The target was the autoproteolytic subunit of translesion DNA polymerase V from Neisseriales: MTLSLLPVALAPTAATTALMLARVQAGFPSPAASYAAGALDFNQYLVAHPPATFALYAAGDSMSDAGIDDGDLLVVDRAREAVSGDIVIVQLATEFTVKRLRKTPTGLELHPENARVPYPVLRPGDDEEWRLIGVVTFIVKHACPRSR

The starting binder was a nanobody, numbered here sequentially along its chain: QVQLQESGGGLVQPGGSLRLSCAASGLTSRIDAVGWFRQAPGKEREFVAMIDTLFGFTDYADSVKGRFTISRDNGKNTVYLQMDSLKPEDTAVYYCAARVHYSYLTRDEDKYNSWGQGTQVTVSS

Backbone model:
Amino acid sequence: MTLSLLPVALAPTAATTALMLARVQAGFPSPAASYAAGALDFNQYLVAHPPATFALYAAGDSMSDAGIDDGDLLVVDRAREAVSGDIVIVQLATEFTVKRLRKTPTGLELHPENARVPYPVLRPGDDEEWRLIGVVTFIVKHACPRSR
Amino acid sequence: QVQLQESGGGLVQPGGSLRLSCAASGLTSRIDAVGWFRQAPGKEREFVAMIDTLFGFTDYADSVKGRFTISRDNGKNTVYLQMDSLKPEDTAVYYCAARVHYSYLTRDEDKYNSWGQGTQVTVSS
Repeated sequence: MTLSLLPVALAPTAATTALMLARVQAGFPSPAASYAAGALDFNQYLVAHPPATFALYAAGDSMSDAGIDDGDLLVVDRAREAVSGDIVIVQLATEFTVKRLRKTPTGLELHPENARVPYPVLRPGDDEEWRLIGVVTFIVKHACPRSR
Repeated sequence: QVQLQESGGGLVQPGGSLRLSCAASGLTSRIDAVGWFRQAPGKEREFVAMIDTLFGFTDYADSVKGRFTISRDNGKNTVYLQMDSLKPEDTAVYYCAARVHYSYLTRDEDKYNSWGQGTQVTVSS
């Protein structure tokens, strides 16, 4: 099996925008504040390790309680060492899946996060065909349609 | 299990070239990356180069950038280290190593699970 997706080539040109330095309150009105603007480069913000970063679209709902819905764009870092609690991409035989990683004294566990659907916890053994592909560092959602 | 066998070492004059091979056998579908490390007499083993088996990403120690090239043969489970413009300070035992199961593109030798026996490279006039 050959992975047909290639790493996203990140543009060498900066993609900067204004960054409001004051935070916006979600729950109640805040006093009027002097807002300072910084600069945000999206490439630098999203990609810590450009040669080792790629993106893919999520499919299905096994991680919906972790905030990953069908069609979301996942940014994945292969140069980041995965630790318990990370959301990871794993290849199991020929298929890719997204799960929550848990390291236990007895081995590795891959947990779905959807309270409404009883997806199984996966416990791949050292003698099985699997590999951890990378750590999900960002989940990117469209809040509105891309074009109108 | 993954087993690794290096070949291609030898004696070469400064400025010369040498190509090392690392043949993998066993359960090779589990290999996430292959690295080359080297150990000169009286020194600690140091990272030389690595290639991942998913996308072919490469990384090189600064001391070998531009002179060494790591590559992979798609059909043979073999990784090569092409060493050009060799210098006396490249003299060392060269080891290939594999990282199994976990993606972590790293220079840290402790993260490599399988090791070959090593092959001697000697650069002298």

The site centred on the target strand from W130 to G134, the acidic loop preceding it, and the loop from R78 to E81. The binder's CDR3 made backbone hydrogen bonds along that strand, while CDR2 lay against a largely nonpolar patch around target L5, P51, A52 and F54. Every structure and outcome here came from computational prediction, with no binding measured experimentally. Swaps always refer to the binder, and each variant was compared with the best design up to that point, the parent sequence.

The first variant was D52N/F57Y, in CDR2. D52 had formed a salt bridge with target R78, and F57 had packed against target P7, P51 and A52. The pair was predicted to impair binding, and the nanobody could not be placed with confidence. Neutralizing a partner of R78 was a plausible cause, though the swaps were not separated.

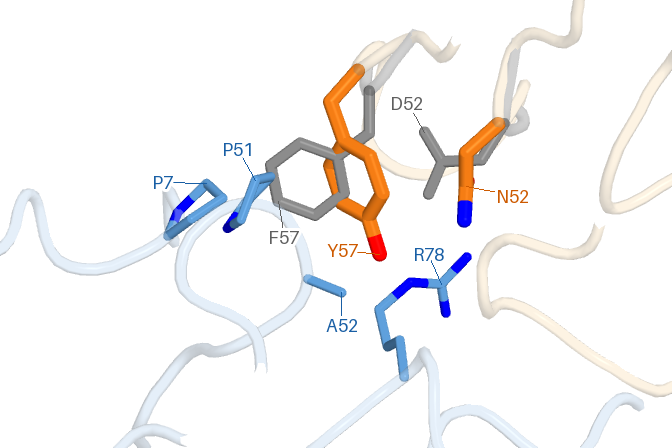
D52N/F57Y laid onto the parent's pose near target P7, P51, A52 and R78, with old side chains gray, new ones orange and target residues blue. Throughout, dashed lines are the polar contacts of just the one model drawn; only those that persist from model to model count as bonds in the text.

In H101G/K111R, the CDR3 histidine had packed against target D126 and W130 and hydrogen-bonded to their backbone and that of L132, while K111 had paired with target E81. The modelled interface deteriorated, leaving no reliable pose. Arginine kept the charge at 111, so suspicion fell more on glycine, which removed a side chain and probably loosened the loop.

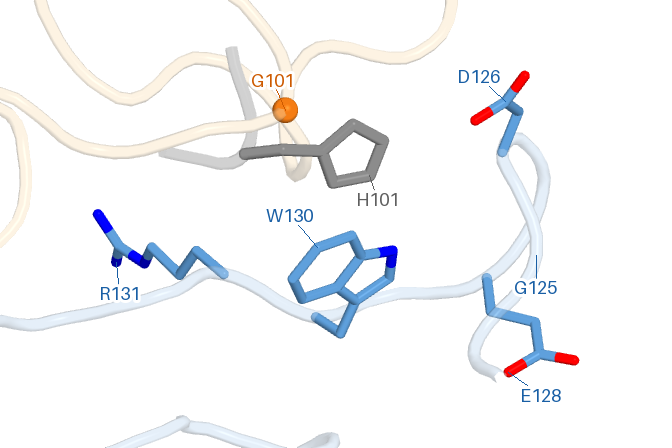
H101G beside target D126, E128, W130 and R131.

F55G/H101R replaced the same histidine along with CDR2's F55, which had rested on target L5, L6, P7, F54 and R78. The combination was predicted to be harmful, and no convincing complex emerged. Stripping away that much nonpolar surface could have sufficed, whatever the arginine did.

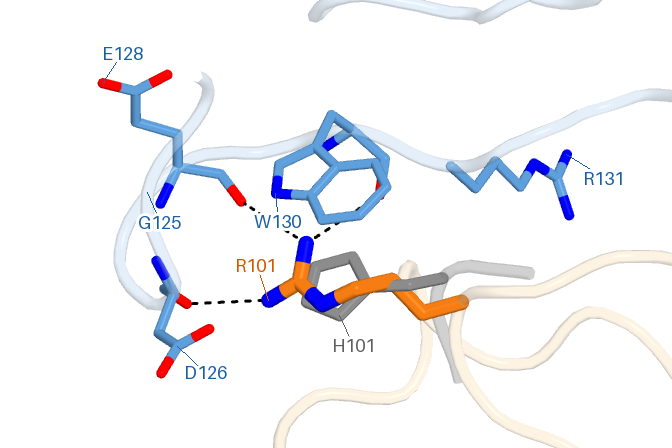
H101R beside target D126, E128, W130 and R131.

R30H/F57G altered CDR1's R30, a hydrogen-bond donor to the backbone of target D126, and the ring lying on target P7, P51 and A52. Predicted binding was impaired and the docking became uncertain. Histidine is shorter than arginine and mostly neutral, perhaps a poor match for an acidic loop, and glycine offered the prolines no side chain.

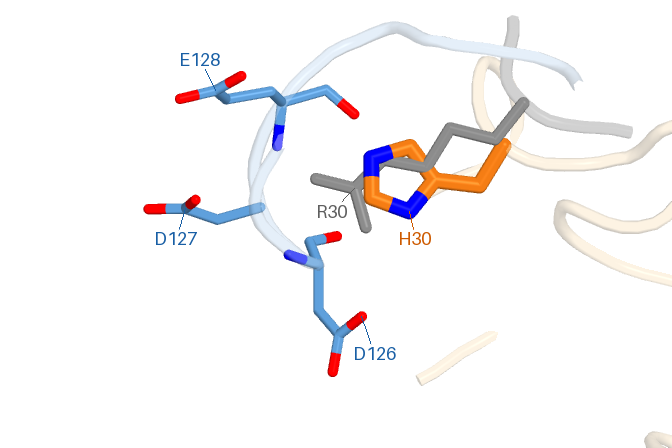
R30H near target D126, D127 and E128.

Y102G, on its own, removed the CDR3 ring that had packed against target L108, W130 and L132. The modelled interface deteriorated until no pose was dependable. Here the loss could be assigned to one position, which likely needed a side chain to cover this hydrophobic patch or steady the loop.

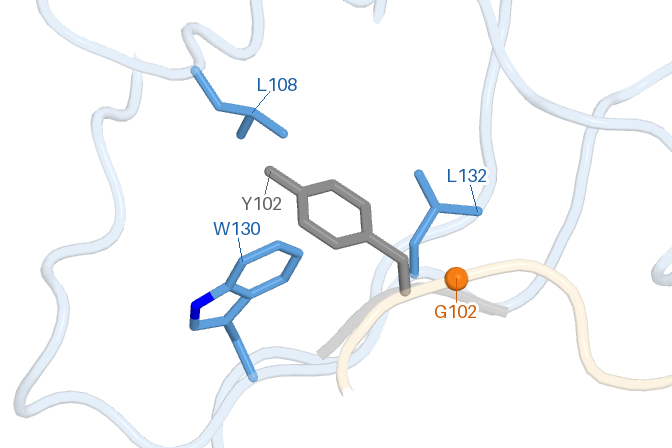
Y102G facing target L108, W130 and L132.

L54R/Y102F trimmed the hydroxyl from that ring and put a charge in place of CDR2's L54, which had lain against target R78, R131 and I133. This was predicted to be harmful, with no trustworthy placement of the binder. Repulsion between the new arginine and the target's arginines seemed likelier than a need for the hydroxyl.

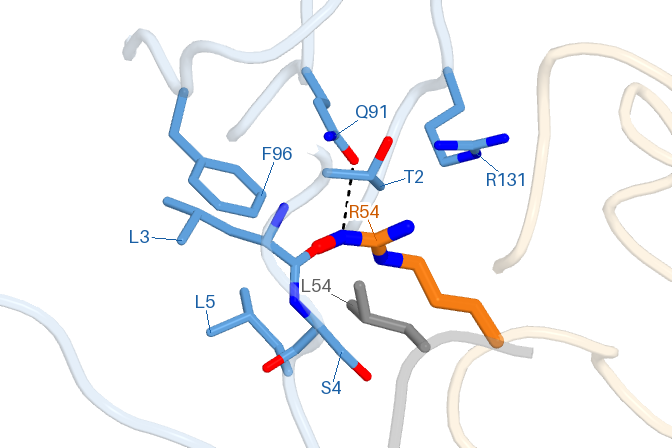
L54R near target L3, L5, F96 and R131.

T53V/F55M/Y102F came next. Binder T53 had hydrogen-bonded to target R131, F55 had covered the patch around target L5 and F54, and Y102 had sat on target L108, W130 and L132. Together the swaps were predicted to impair binding, and the complex was not clearly defined. Valine lacks threonine's hydroxyl, which may have mattered, but any of the three could have contributed.

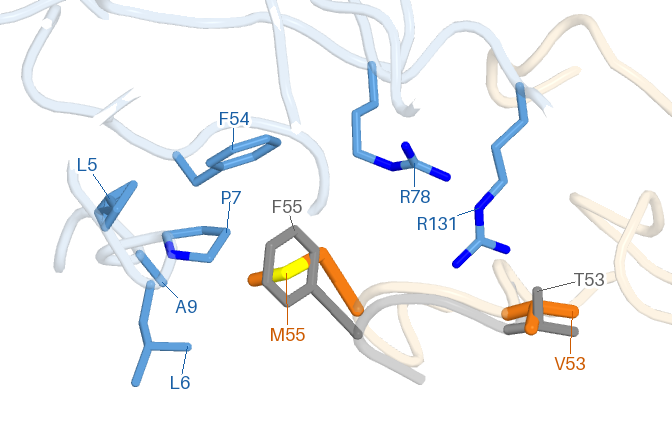
T53V/F55M near target L5, P7, F54, R78 and R131.

L54Y/H101W enlarged both the leucine against target R78, R131 and I133 and the histidine against target D126 and W130. The modelled interface deteriorated and its geometry was left unresolved. Tryptophan may have fitted poorly among the backbone groups around 101, or the tyrosine hydroxyl may have lacked a partner.

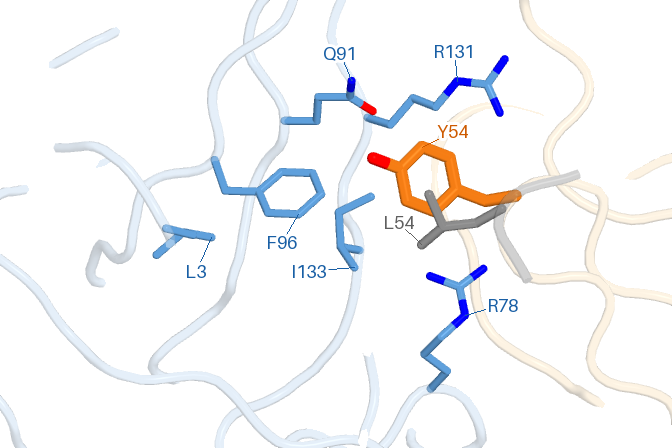
L54Y near target R78, F96, R131 and I133.

Y102G/L105I again took the ring off target L108, W130 and L132, and also changed CDR3's L105, which had packed on target A52 and R78 and bonded backbone to backbone with R78. It was predicted to be harmful and gave no credible pose. Since Y102G alone had done the same, little was learned about isoleucine.

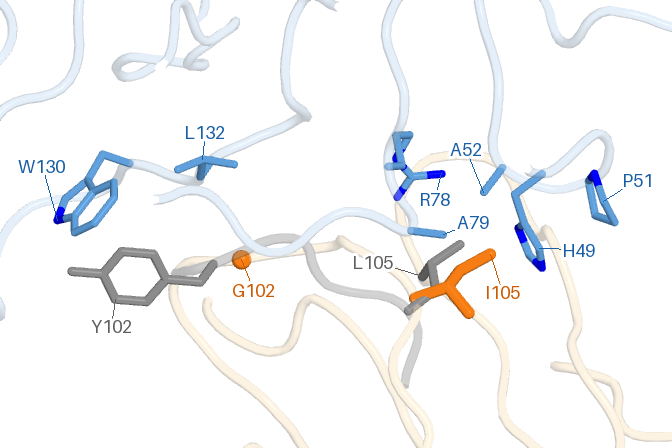
Y102G/L105I near target A52, R78, A79, W130 and L132.

D52S/Y102R exchanged the acid paired with target R78 and the tyrosine on target L108, W130 and L132. Predicted binding was impaired, without a settled orientation for the nanobody. Losing a salt bridge and bringing a charge to a hydrophobic patch were both reasonable explanations.

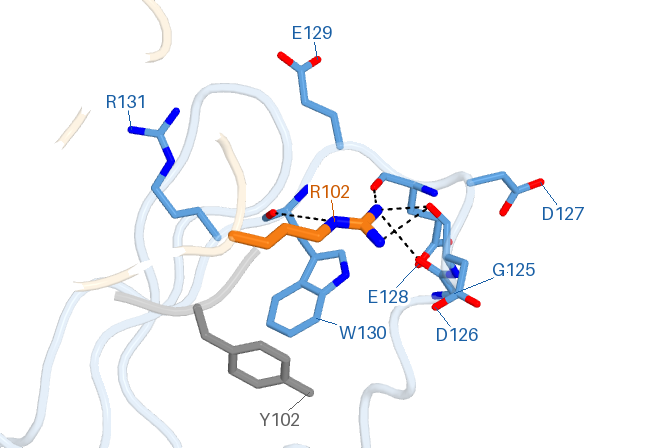
Y102R near target G125 through R131.

T53S/F55L/H101R changed the threonine bonded to target R131, the ring on the patch around target L5 and F54, and the histidine beside target D126 and W130. The modelled interface deteriorated. With the pose too uncertain to read, contacts could not explain why.

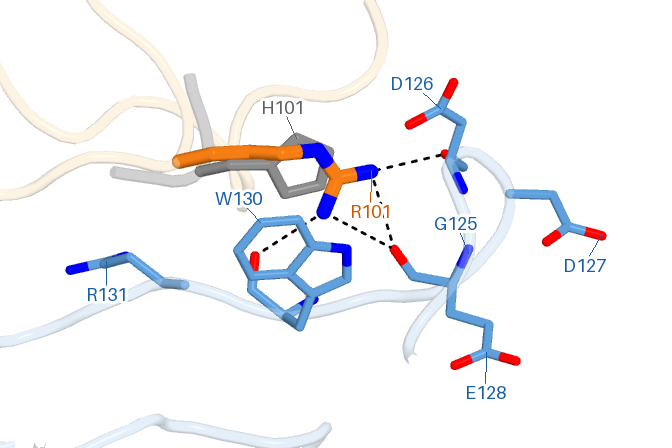
H101R near target D126, D127, E128 and W130.

In I31F/K111A, CDR1's I31 had reached target R131 only through its backbone, whereas K111 had made a salt bridge with target E81. The pair was predicted to be harmful, and no firm binding mode appeared. Alanine could not keep the salt bridge, and phenylalanine might have disturbed the shape of CDR1.

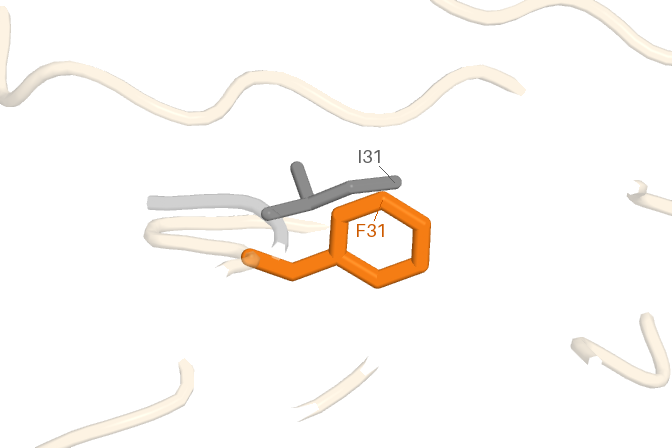
I31F, with no target residue close enough to be drawn.

F55I/Y102W swapped the ring on target L5, L6, P7, F54 and R78 and the ring on target L108, W130 and L132. The modelled interface improved, and this became the parent sequence. I55 made a more compact contact with target A52 and R78, while W102 kept the tyrosine's partners and also reached target L101 and K103. Binder S103 lost its backbone bond to target L132. The broader indole plausibly covered the hydrophobic patch better, although its contribution was not separated from the isoleucine's.

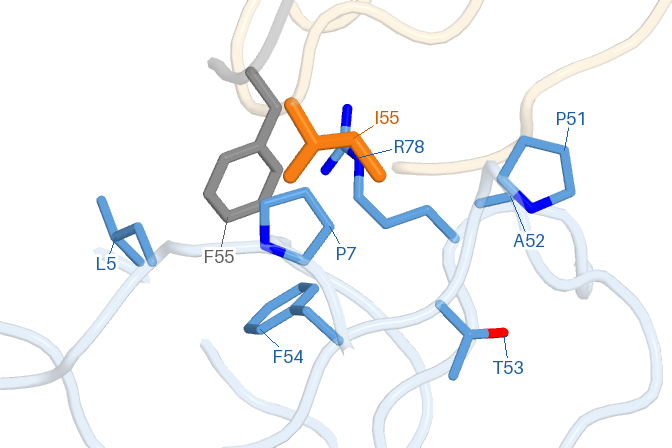
F55I among target L5, P7, P51, A52, F54 and R78.

D32E/L54G/F57N was made on that new parent. There CDR1's D32 had held target R78 through a salt bridge and a backbone hydrogen bond, L54 had packed on target F54, R78 and I133, and F57 on target P51 and A52. The variant was predicted to impair binding severely, and no pose could be trusted. Much of CDR2's nonpolar surface went at once, and the longer acid may have been misaligned with R78.

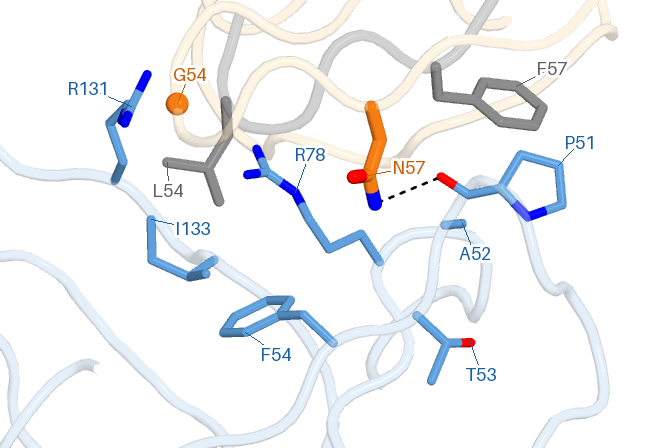
L54G/F57N near target P51, A52, F54, R78 and I133.

F57Y, alone this time, added a hydroxyl to the ring on target P51 and A52. It was predicted to be helpful and was carried forward. The tyrosine touched the same residues, so the contacts did not explain the gain. In hindsight, D52N looked the likelier culprit in the first variant, though the parent had since changed.

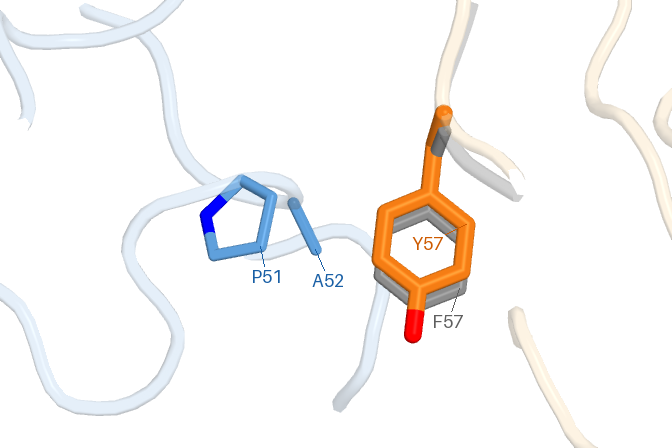
F57Y against target P51 and A52.

H101R/S103A changed the histidine that had packed on and hydrogen-bonded to target D126 and W130, and the CDR3 serine that had touched target L132 and I133 and bonded to the I133 backbone. The swaps were predicted to improve binding and joined the parent sequence. R101 bonded to the backbone of target E128 as well as D126 and W130, still packing on W130 and pairing with L132. A103 kept the serine's packing and restored the backbone bond to target L132.

Elsewhere, binder R30 traded a bond to the target D127 backbone for a salt bridge with E129, and binder L105 gained target A79. Binder D32 lost a salt bridge with target R131, and binder L54 left target I133. Arginine's reach and hydrogen-bond donors probably suited the loop's carbonyls, and alanine the nonpolar strand, but neither was tested alone. The earlier H101R setbacks may therefore have reflected the accompanying swaps or the older parent.

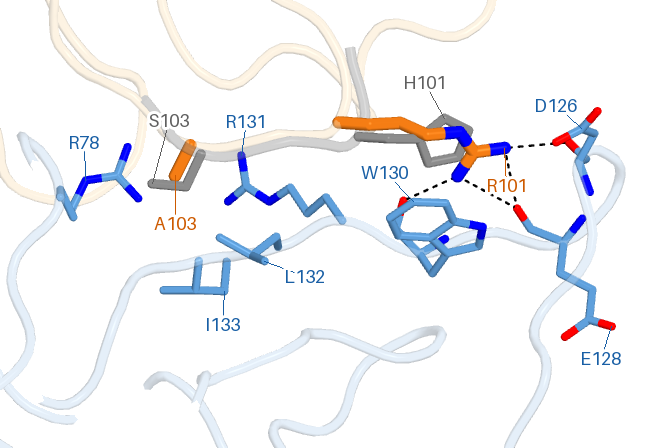
H101R/S103A along target D126, E128, W130, L132 and I133.

In A33L/L54F/T58I, neither A33 in CDR1 nor T58 in CDR2 had touched the target consistently, while L54 had packed on target L3, F54 and R78. The modelled interface improved, and all three swaps were kept. Binder F54 spread across target L5, F54, R78, F96 and I133, whereas L33 and I58 still made no lasting contact. Binder D32 regained target R131 and binder K111 now also packed against target E81, though binder Y57 lost target A52. The ring filling a nonpolar hollow was the most visible explanation, but the other swaps could have helped by shaping the loops.

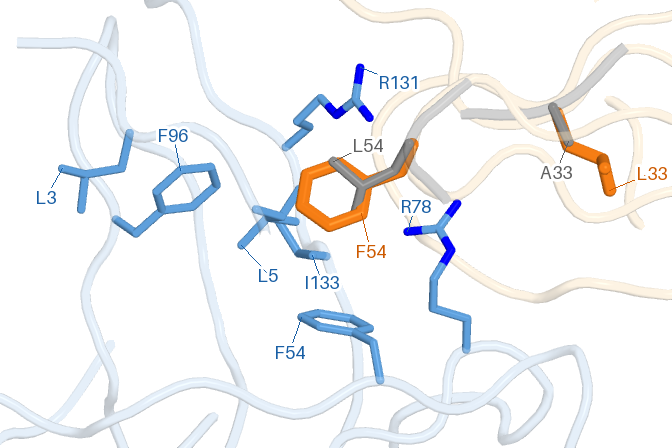
A33L/L54F, with target L5, F54, R78, F96 and I133 nearby.

W102Y/A103S restored two starting residues. W102 had covered target L101, K103, L108, W130 and L132, and A103 had packed on target L132 and I133 with a backbone bond to L132. The reversion was predicted to be harmful, so the parent stood. Y102 no longer reached target L101 or K103, while S103 added hydrogen bonds to the backbone of target I133 and G134. Binder R101 gained packing on target R131 but lost its bond to E128, and the links from binder D32 to target R131 and binder L105 to target A79 disappeared. The added hydrogen bonds apparently did not make up for what was lost.

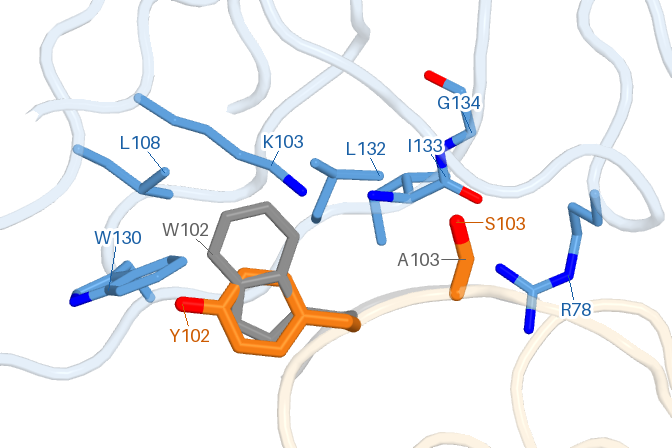
W102Y/A103S near target K103, L108, W130, L132, I133 and G134.

The best design overall carried A33L/L54F/F55I/F57Y/T58I/H101R/Y102W/S103A, and its confidently modelled interface was greatly improved over the start: QVQLQESGGGLVQPGGSLRLSCAASGLTSRIDLVGWFRQAPGKEREFVAMIDTFIGYIDYADSVKGRFTISRDNGKNTVYLQMDSLKPEDTAVYYCAARVRWAYLTRDEDKYNSWGQGTQVTVSS

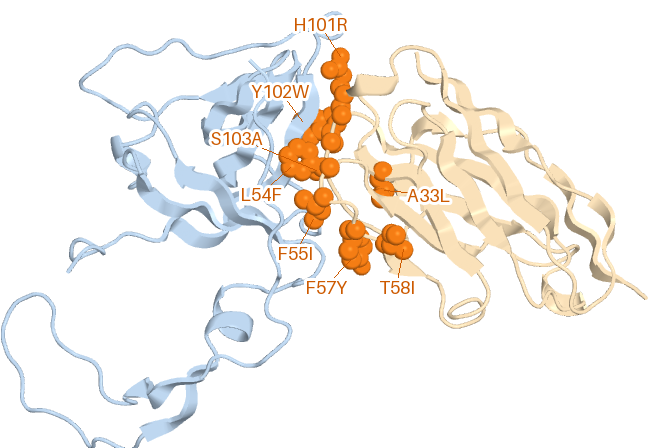
The final complex, with the target pale blue, the binder pale orange and side chains that differ from the start as orange spheres.

For this target, the predictions favored a CDR3 paired backbone to backbone with target L132, with arginine at 101 reaching the acidic loop's backbone, tryptophan at 102 over the hydrophobic patch, and alanine at 103. Binder Y104 and L105 lay along the target's R78 to E81 loop. In CDR2, they favored phenylalanine at 54, isoleucine at 55 and tyrosine at 57. Complementary charges surrounded this packing: binder D32 and D52 against target R78, with D32 also on R131, binder R30 against target E129, and binder K111 against target E81. The predictions argued against glycine at 102 and, less directly because swaps came in combination, against glycine at other packing positions, arginine at 54 or 102, and removing the charges at 30, 52 or 111.